Engineer: The target is a glutaredoxin family protein from Actinomycetota: MSELIFVTTDNCELCKKAENKIKFLKPFYQIREVDVQEDHKEFLLRVPVLIKNNKVIEEGIFSRLRVLINLFF

The starting antibody Fv, numbered sequentially along each chain, is: VH: QITLKESGPTLVKPTQTLTLTCTFSGFSISTSDTIDSWIRQPPGKALEWLASIDYKGNNKNNPSLKSRLTVTKDTSKNQVVLTMTNMDPVDTATYYCARLTEDEETDELYEIWGQGTLVTVSS VL: DIQMTQSPSSLSTSVGDRVTITCRASQDIEDSLAWYQQKPGKAPKLLIYAASTLQSGVASRFSGSGSGTDFTFTISSLQPEDVATYFCQQYVRGIYTFGQGTKLEIK

Structure prediction before any mutation:
Amino acid sequence: MSELIFVTTDNCELCKKAENKIKFLKPFYQIREVDVQEDHKEFLLRVPVLIKNNKVIEEGIFSRLRVLINLFF
Amino acid sequence: QITLKESGPTLVKPTQTLTLTCTFSGFSISTSDTIDSWIRQPPGKALEWLASIDYKGNNKNNPSLKSRLTVTKDTSKNQVVLTMTNMDPVDTATYYCARLTEDEETDELYEIWGQGTLVTVSS
Amino acid sequence: DIQMTQSPSSLSTSVGDRVTITCRASQDIEDSLAWYQQKPGKAPKLLIYAASTLQSGVASRFSGSGSGTDFTFTISSLQPEDVATYFCQQYVRGIYTFGQGTKLEIK
């Protein structure tokens, strides 16, 4: 199953909202959560970030349908 | 509430190009993030996905048919158009359009289908 | 590509009976599976997505289970209006593959 990297941090309201917006992808992708403080520090000021194959496909305020579009189109 | 309707010829000859139009009716059609798809079903057989197009005009075609398929979107007419070249009797099927959309209140994804149109390919 | 095999191809049973239909994927698709109901002359209706998530407005007698390659669709108590053909469908990486269908009839 293809992997997505979800870059997040603690005490982040946008990150909690983004996590909810990507839950529908669980049937299709392995979602690996990464704490930005521990890895991918280039995104410290940009969290939350969703990455596929080293490419940012969504960041900041997530849209469930836009995430779907960015993954398939 | 959005409704979808397929329109186009019901009879085409082998080798001809089929053009089908999906027309959308309802509020806020052109302003929503959507994925629109064409799916067909030969009589008595399984559904087969043909192609999809997003609200920006980017598309994805079934790899087994990709050279035969073109999907375009005309937002001014609220239409998505399928063009399929070199039709053959095996392409006889009911053709459906469908829209994947999001309920803004619940964030649930759901799918809306047209009624379908039968296209017969015969000499 | 991924092949979807449904079993049985047809089924005849009585009102009130429990109905079970299975679907097998040729590869692991985790829970990337949907179930559709299609009545003659009508477009398919989505009943279940993500293997077990019931679409809003769908009766609670319908359910789905499974993950990986083996999936089950269940009608807990068959009603007369449930006479239809049922399809499973996968869409790993945005490529849709449908099962051949199961025609359900009442004795």
């Amino acid at each position: 199953m293809s992997e997505l990297i979800f870059v997040t941090t603690d005490n982040c309201e946008l990150c909690k909202k983004a996590e909810n917006k990507i839950k529908f992808l669980k049937p299709f992708y392995q979602i690996r959560e990464v704490d930005v403080q521990e890895d991918h520090k280039e995104f410290l000021l940009r969290v939350p970030v969703l990455i596929k194959n080293n490419k940012v496909i969504e960041e900041g305020i997530f849209s469930r349908l836009r995430v779907l579009i960015n993954l398939f189109f | 509430q959005i409704t979808l309707k397929e329109s186009g010829p019901t009879l085409v000859k082998p080798t001809q190009t089929l053009t089908l139009t999906c027309t959308f009716s309802g509020f806020s059609i052109s302003t929503s993030d959507t994925i629109d798809s064409w799916i067909r079903q030969p009589p008595g057989k399984a559904l087969e996905w043909l192609a999809s197009i997003d609200y920006k005009g980017n598309n994805k075609n079934n790899p087994s048919l990709k050279s035969r398929l073109t999907v375009t979107k005309d937002t001014s007419k609220n239409q998505v158009v399928l063009t399929m070249t070199n039709m053959d009797p095996v392409d006889t099927a009911t053709y459906y359009c469908a829209r994947l959309t999001e309920d803004e209140e619940t964030d649930e994804l759901y799918e809306i289908w047209g009624q379908g149109t039968l296209v017969t390919v015969s000499s | 590509d991924i092949q979807m095999t449904q079993s049985p191809s047809s089924l005849s049973t009585s009102v009130g009976d429990r109905v079970t239909i299975t679907c097998r994927a040729s590869q692991d698709i985790e829970d990337s599976l949907a179930w559709y109901q299609q009545k003659p002359g009508k477009a398919p209706k989505l009943l279940i997505y993500a293997a077990s998530t019931l679409q809003s407005g769908v009766a609670s007698r319908f359910s789905g289970s499974g993950s990986g390659t083996d999936f089950t669709f269940t009608i807990s108590s068959l009603q007369p209006e449930d006479v239809a053909t049922y399809f499973c469908q996968q869409y790993v990486r945005g490529i849709y593959t449908f099962g051949q269908g199961t025609k359900l009839e009442i004795k």

Analyst: All structures and binding effects discussed here are predicted, not measured.

Engineer: In which direction do asparagine in place of heavy-chain Asp54 and tryptophan in place of light-chain Ala50 push binding?

Analyst: Sharply upward, in the prediction, and both carry forward. Heavy-chain Asn54 rests against target Ile69 and Phe73, as the aspartate does. Light-chain Ala50 has no steady contact, whereas the tryptophan reaches target Phe24 and Arg64. Its broad ring suits aromatic and arginine partners, though this variant cannot separate the two mutations.

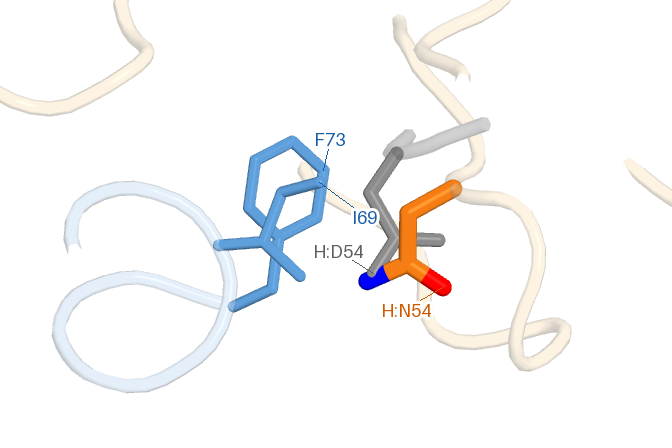
Asparagine in place of heavy-chain Asp54, with the old side chain gray, the new one orange, and target Ile69 and Phe73 blue. These views use one predicted model apiece and draw its polar contacts as dashes; the text goes by what most predictions agree on, which may be fewer bonds.

Engineer: How is the favourability of binding affected by tyrosine in place of heavy-chain Thr34 and alanine in place of light-chain Trp50?

Analyst: It is predicted to fall steeply, so neither stays. Light-chain position 50 loses target Phe24 and Arg64, the likely cause. Heavy-chain Thr34 grazes target Ile69, and the tyrosine adds only a brush with target Leu65, which heavy-chain Asp33 now also meets.

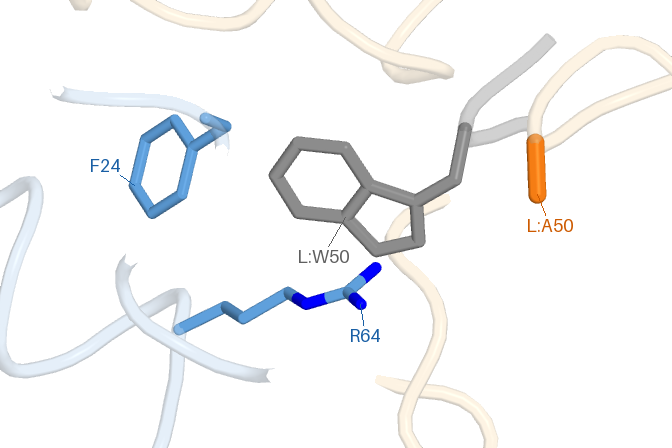
Alanine in place of light-chain Trp50, with target Phe24 and Arg64.

Engineer: Does the variant with isoleucine in place of light-chain Glu30 outperform the running best?

Analyst: No, it is expected to bind less well and is dropped. Both side chains lie against target Phe24 and Pro27, so the contacts do not explain the loss. Possibly the negative charge suits nearby target Lys23 and Lys26.

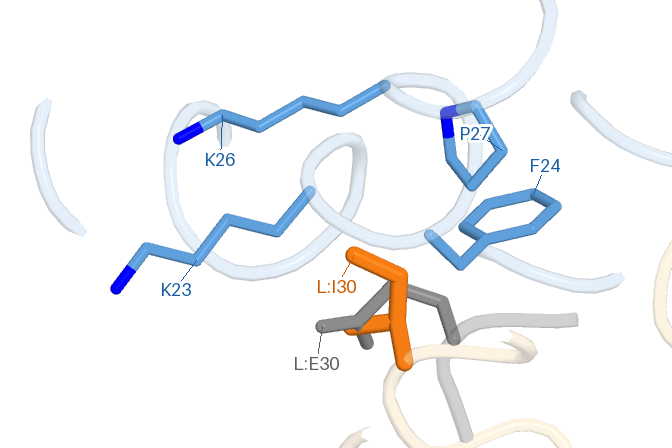
Isoleucine in place of light-chain Glu30, with target Lys23, Phe24, Lys26 and Pro27.

Engineer: How does methionine in place of heavy-chain Ile53 rank against the running best?

Analyst: About level in predicted binding, so isoleucine stays. It has no lasting target contact, and methionine only skims target Phe73, apparently too lightly to matter.

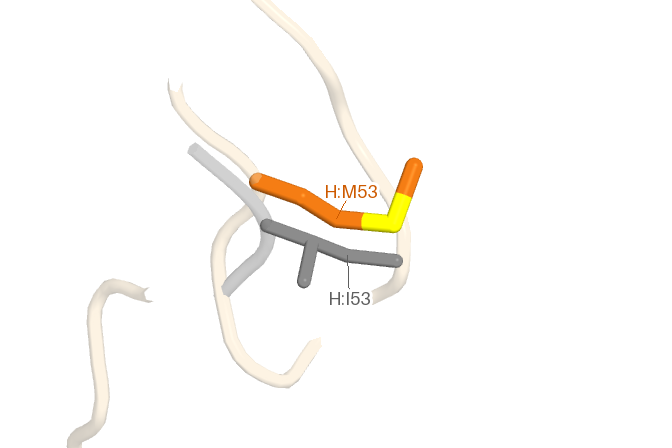
Methionine in place of heavy-chain Ile53, with no target residue close enough to draw.

Engineer: Is glycine in place of light-chain Tyr91 enhancing, neutral or detrimental for affinity?

Analyst: Enhancing, as modelled, and this becomes the running best. Either residue only brushes target Leu68, but the surroundings change: light-chain Ser32 gains a hydrogen bond to target Arg64, while light-chain Trp50 leaves target Phe24. Removing the bulky ring may let the neighbouring loops settle better around that arginine.

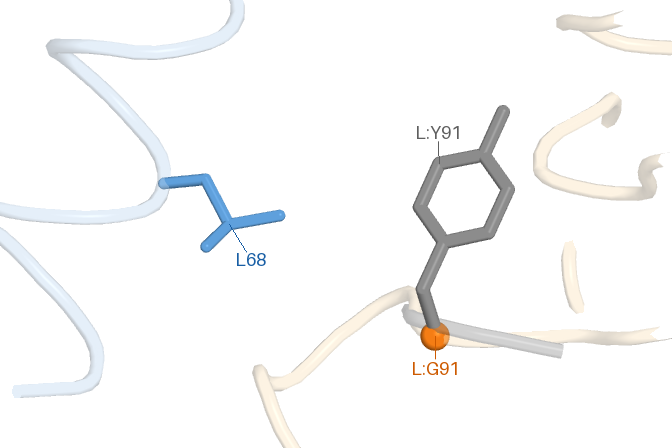
Glycine in place of light-chain Tyr91, with target Leu68.

Engineer: Does alanine in place of light-chain Trp50, on its own, make the association less stable?

Analyst: Yes, far less stable in the prediction, so tryptophan stays. The contact with target Arg64 disappears, as does the salt bridge from heavy-chain Glu104 to target Arg66, although heavy-chain Leu100 picks up target Leu65. This isolates the tryptophan's importance. It probably gives target Arg64 a flat surface to lie against, which a methyl group cannot supply.

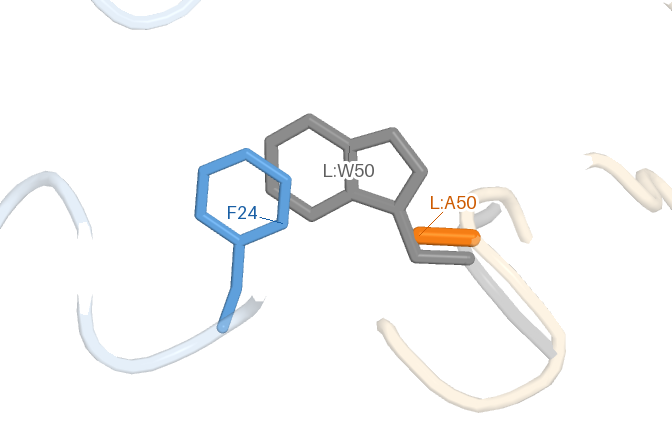
Alanine in place of light-chain Trp50, with the old binder laid onto the new pose and target Phe24 drawn.

Engineer: Which way does binding move with phenylalanine in place of heavy-chain Asn58 and glycine in place of light-chain Ser32?

Analyst: Predicted binding stays about where it is, and neither is kept. Heavy-chain position 58 remains at the fringe of target Phe73. The glycine gives up serine's hydrogen bond to target Arg64, but light-chain Asp31 gains a salt bridge with target Lys23, and light-chain Trp50 regains target Phe24. These changes may cancel.

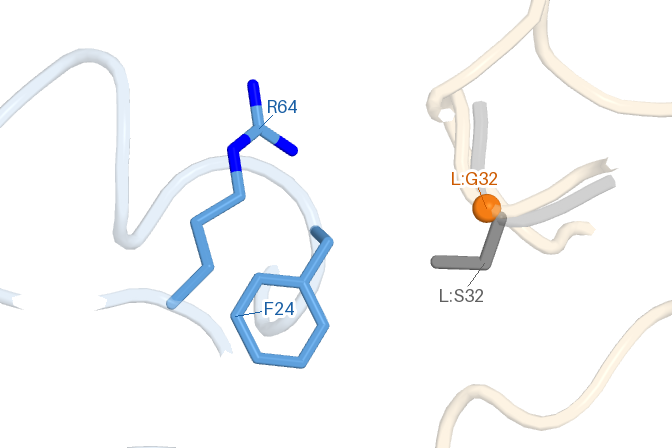
Glycine in place of light-chain Ser32, with target Phe24 and Arg64.

Engineer: What happens to the favourability of binding with tyrosine in place of both heavy-chain Lys56 and light-chain Asp31?

Analyst: It is computed to drop greatly, and both are discarded. In the running best, the lysine hydrogen-bonds to target Asn70 and the aspartate forms a salt bridge with target Arg64. The variant cannot be placed reliably on the target, so its contacts are unknown. Bulky neutral rings could disrupt either polar pairing, but neither mutation can be singled out.

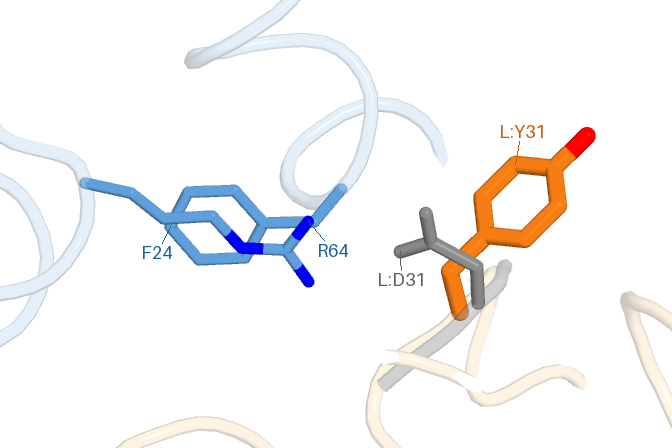
Tyrosine in place of light-chain Asp31, with the variant laid onto the earlier design's pose beside target Phe24 and Arg64.

Engineer: Does glycine in place of heavy-chain Asp33 beat the running best?

Analyst: No, modelled binding is on par, and aspartate stays. Its salt bridge with target Arg66 gives way to faint contact with target Leu65 and Ile69, while heavy-chain Leu100 settles against that leucine. The bridge may be dispensable because heavy-chain Glu104 also pairs with target Arg66.

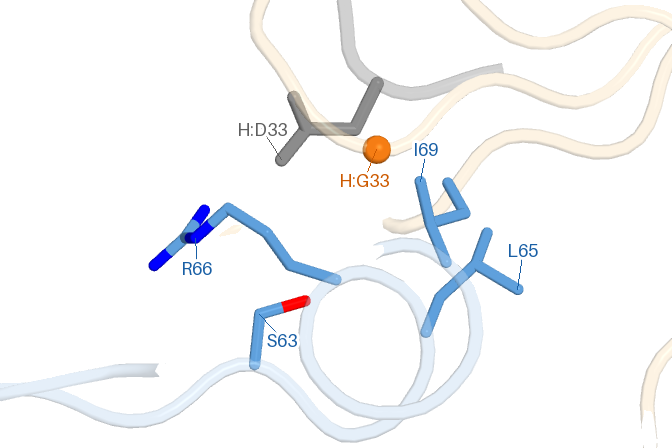
Glycine in place of heavy-chain Asp33, with target Ser63, Leu65, Arg66 and Ile69.

Engineer: Where does tyrosine in place of light-chain Val92 rank?

Analyst: Below the running best in predicted binding, so valine remains. Valine touches both target Phe24 and Phe28, while tyrosine keeps only the latter. A compact, branched hydrophobic side chain seems to fit this pair of rings better than a long aromatic one.

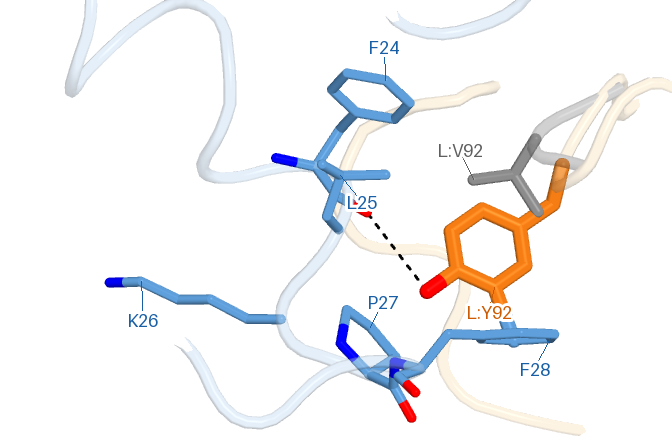
Tyrosine in place of light-chain Val92, with target Phe24, Leu25, Lys26, Pro27 and Phe28.

Engineer: How would you classify methionine in place of light-chain Glu30 together with tyrosine in place of light-chain Val92?

Analyst: Strongly detrimental to computed affinity, and neither is adopted. The tyrosine again misses target Phe24. The glutamate spans target Lys23, Phe24 and Pro27, but methionine retains only the proline, which light-chain Asp28 no longer reaches. Since the pair fares worse than tyrosine alone, methionine appears to add a cost, perhaps by removing the charge, as isoleucine does.

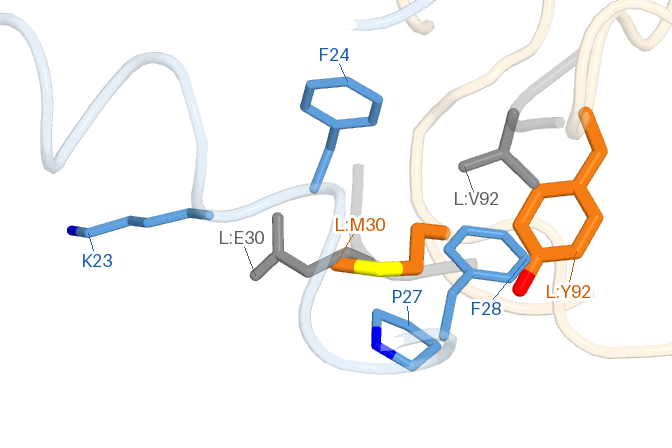
Tyrosine in place of light-chain Val92 and methionine in place of light-chain Glu30, with target Lys23, Phe24, Pro27 and Phe28.

Engineer: Do valine in place of heavy-chain Lys60 and glutamate in place of light-chain Ser32 destabilise the association?

Analyst: No, expected stability is about the same, and the running best stands. Valine keeps target Phe73 but loses lysine's packing against target Phe72 and the hydrogen bond to its backbone. Glutamate exchanges serine's hydrogen bond to target Arg64 for a salt bridge and also meets target Phe24. A light-chain gain may offset a heavy-chain loss.

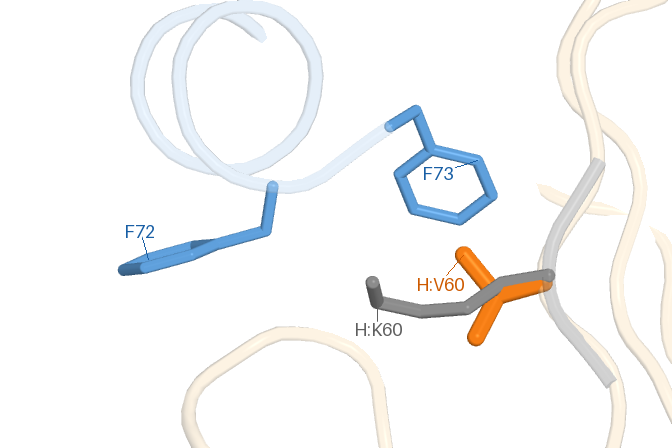
Valine in place of heavy-chain Lys60, with target Phe72 and Phe73.

Engineer: In which direction does lysine in place of heavy-chain Tyr55 push binding?

Analyst: Essentially nowhere, by prediction, so tyrosine stays. Its contact with target Ile69 goes, and lysine finds no steady partner. Also lost are the links from heavy-chain Lys56 to target Asn70, heavy-chain Lys60 to target Phe73, and light-chain Glu30 to target Lys23. However, heavy-chain Asp33 and Asn58 now cover target Ile69 and Phe73 respectively, which may compensate.

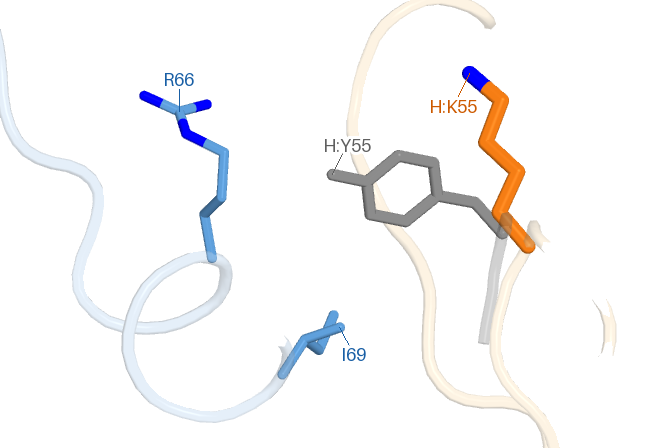
Lysine in place of heavy-chain Tyr55, with target Arg66 and Ile69.

Engineer: How does aspartate in place of heavy-chain Asn54 affect the favourability of binding?

Analyst: It is practically unaffected in the model, and asparagine remains. These similarly shaped residues both sit against target Ile69 and Phe73. Elsewhere, heavy-chain Asn58 gains target Phe73 and light-chain Glu30 loses target Lys23. This reversal suggests that the first variant's gain comes mainly from light-chain Trp50.

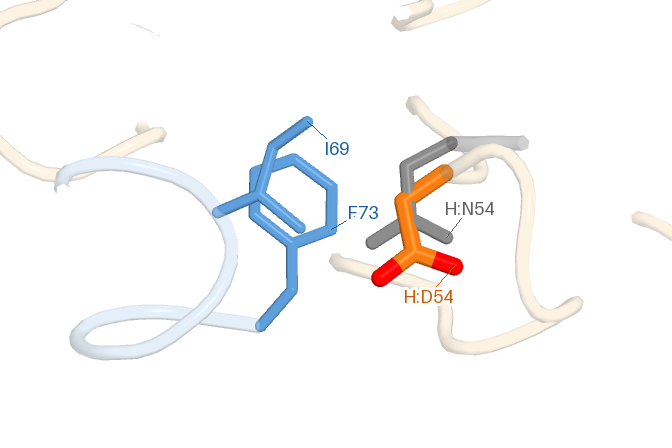
Aspartate in place of heavy-chain Asn54, with target Ile69 and Phe73.

Engineer: Does aspartate in place of heavy-chain Gly57 outperform the running best?

Analyst: No, predicted binding is comparable, so glycine stays. Neither residue makes steady contact with the target, which probably leaves the added charge with little to act on.

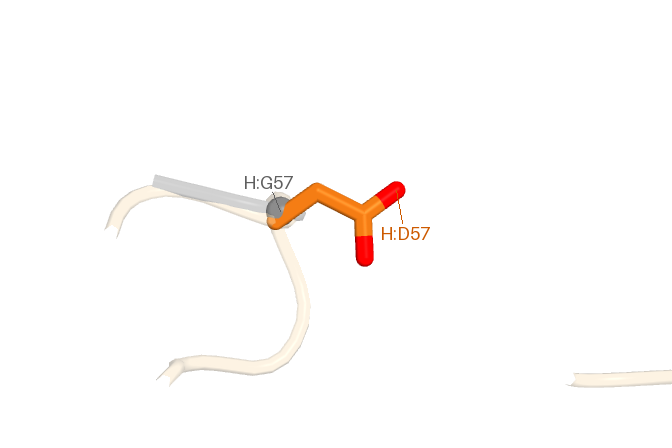
Aspartate in place of heavy-chain Gly57, with no target residue close enough to draw.

Engineer: Which design is best overall?

Analyst: The one combining heavy-chain Asn54 with light-chain Trp50 and Gly91. Its interface is confidently modelled, and it is predicted to bind far better than the start. Its sequence is: VH: QITLKESGPTLVKPTQTLTLTCTFSGFSISTSDTIDSWIRQPPGKALEWLASINYKGNNKNNPSLKSRLTVTKDTSKNQVVLTMTNMDPVDTATYYCARLTEDEETDELYEIWGQGTLVTVSS VL: DIQMTQSPSSLSTSVGDRVTITCRASQDIEDSLAWYQQKPGKAPKLLIYWASTLQSGVASRFSGSGSGTDFTFTISSLQPEDVATYFCQQGVRGIYTFGQGTKLEIK

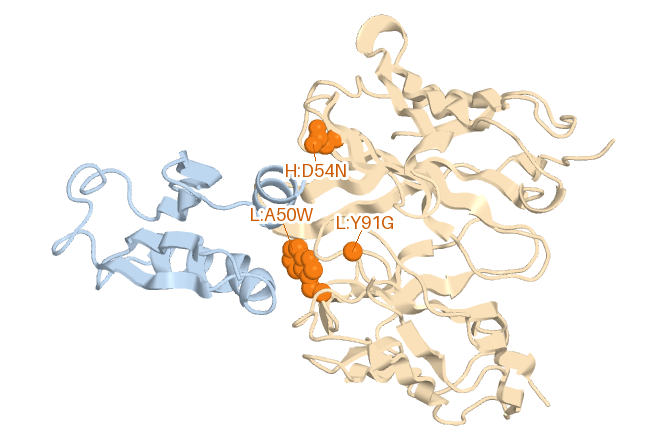
The whole final complex, with the target pale blue, the binder pale orange, and side chains that differ from the start as orange spheres.

Engineer: What does this target want from a binder?

Analyst: The predictions most clearly favour tryptophan's large ring at light-chain position 50, against target Arg64. They also favour glycine over tyrosine at light-chain position 91, compact light-chain Val92 against target Phe24 and Phe28, and acidic light-chain Glu30 beside target Lys23, Phe24 and Pro27.

Around these, light-chain Asp31 and heavy-chain Glu104 and Asp107 pair with target Arg64, Arg66 and Lys21 respectively, while heavy-chain Ile35 covers the hydrophobic target residues Leu65, Ile69 and Phe73. No variant isolates those contributions. Heavy-chain positions 33, 53, 54, 55 and 57 tolerate the mutations tried, without gain.

The predictions argue against shrinking light-chain Trp50 to alanine, making light-chain Glu30 hydrophobic, enlarging light-chain Val92 to tyrosine, or replacing heavy-chain Lys56 and light-chain Asp31 together with tyrosines.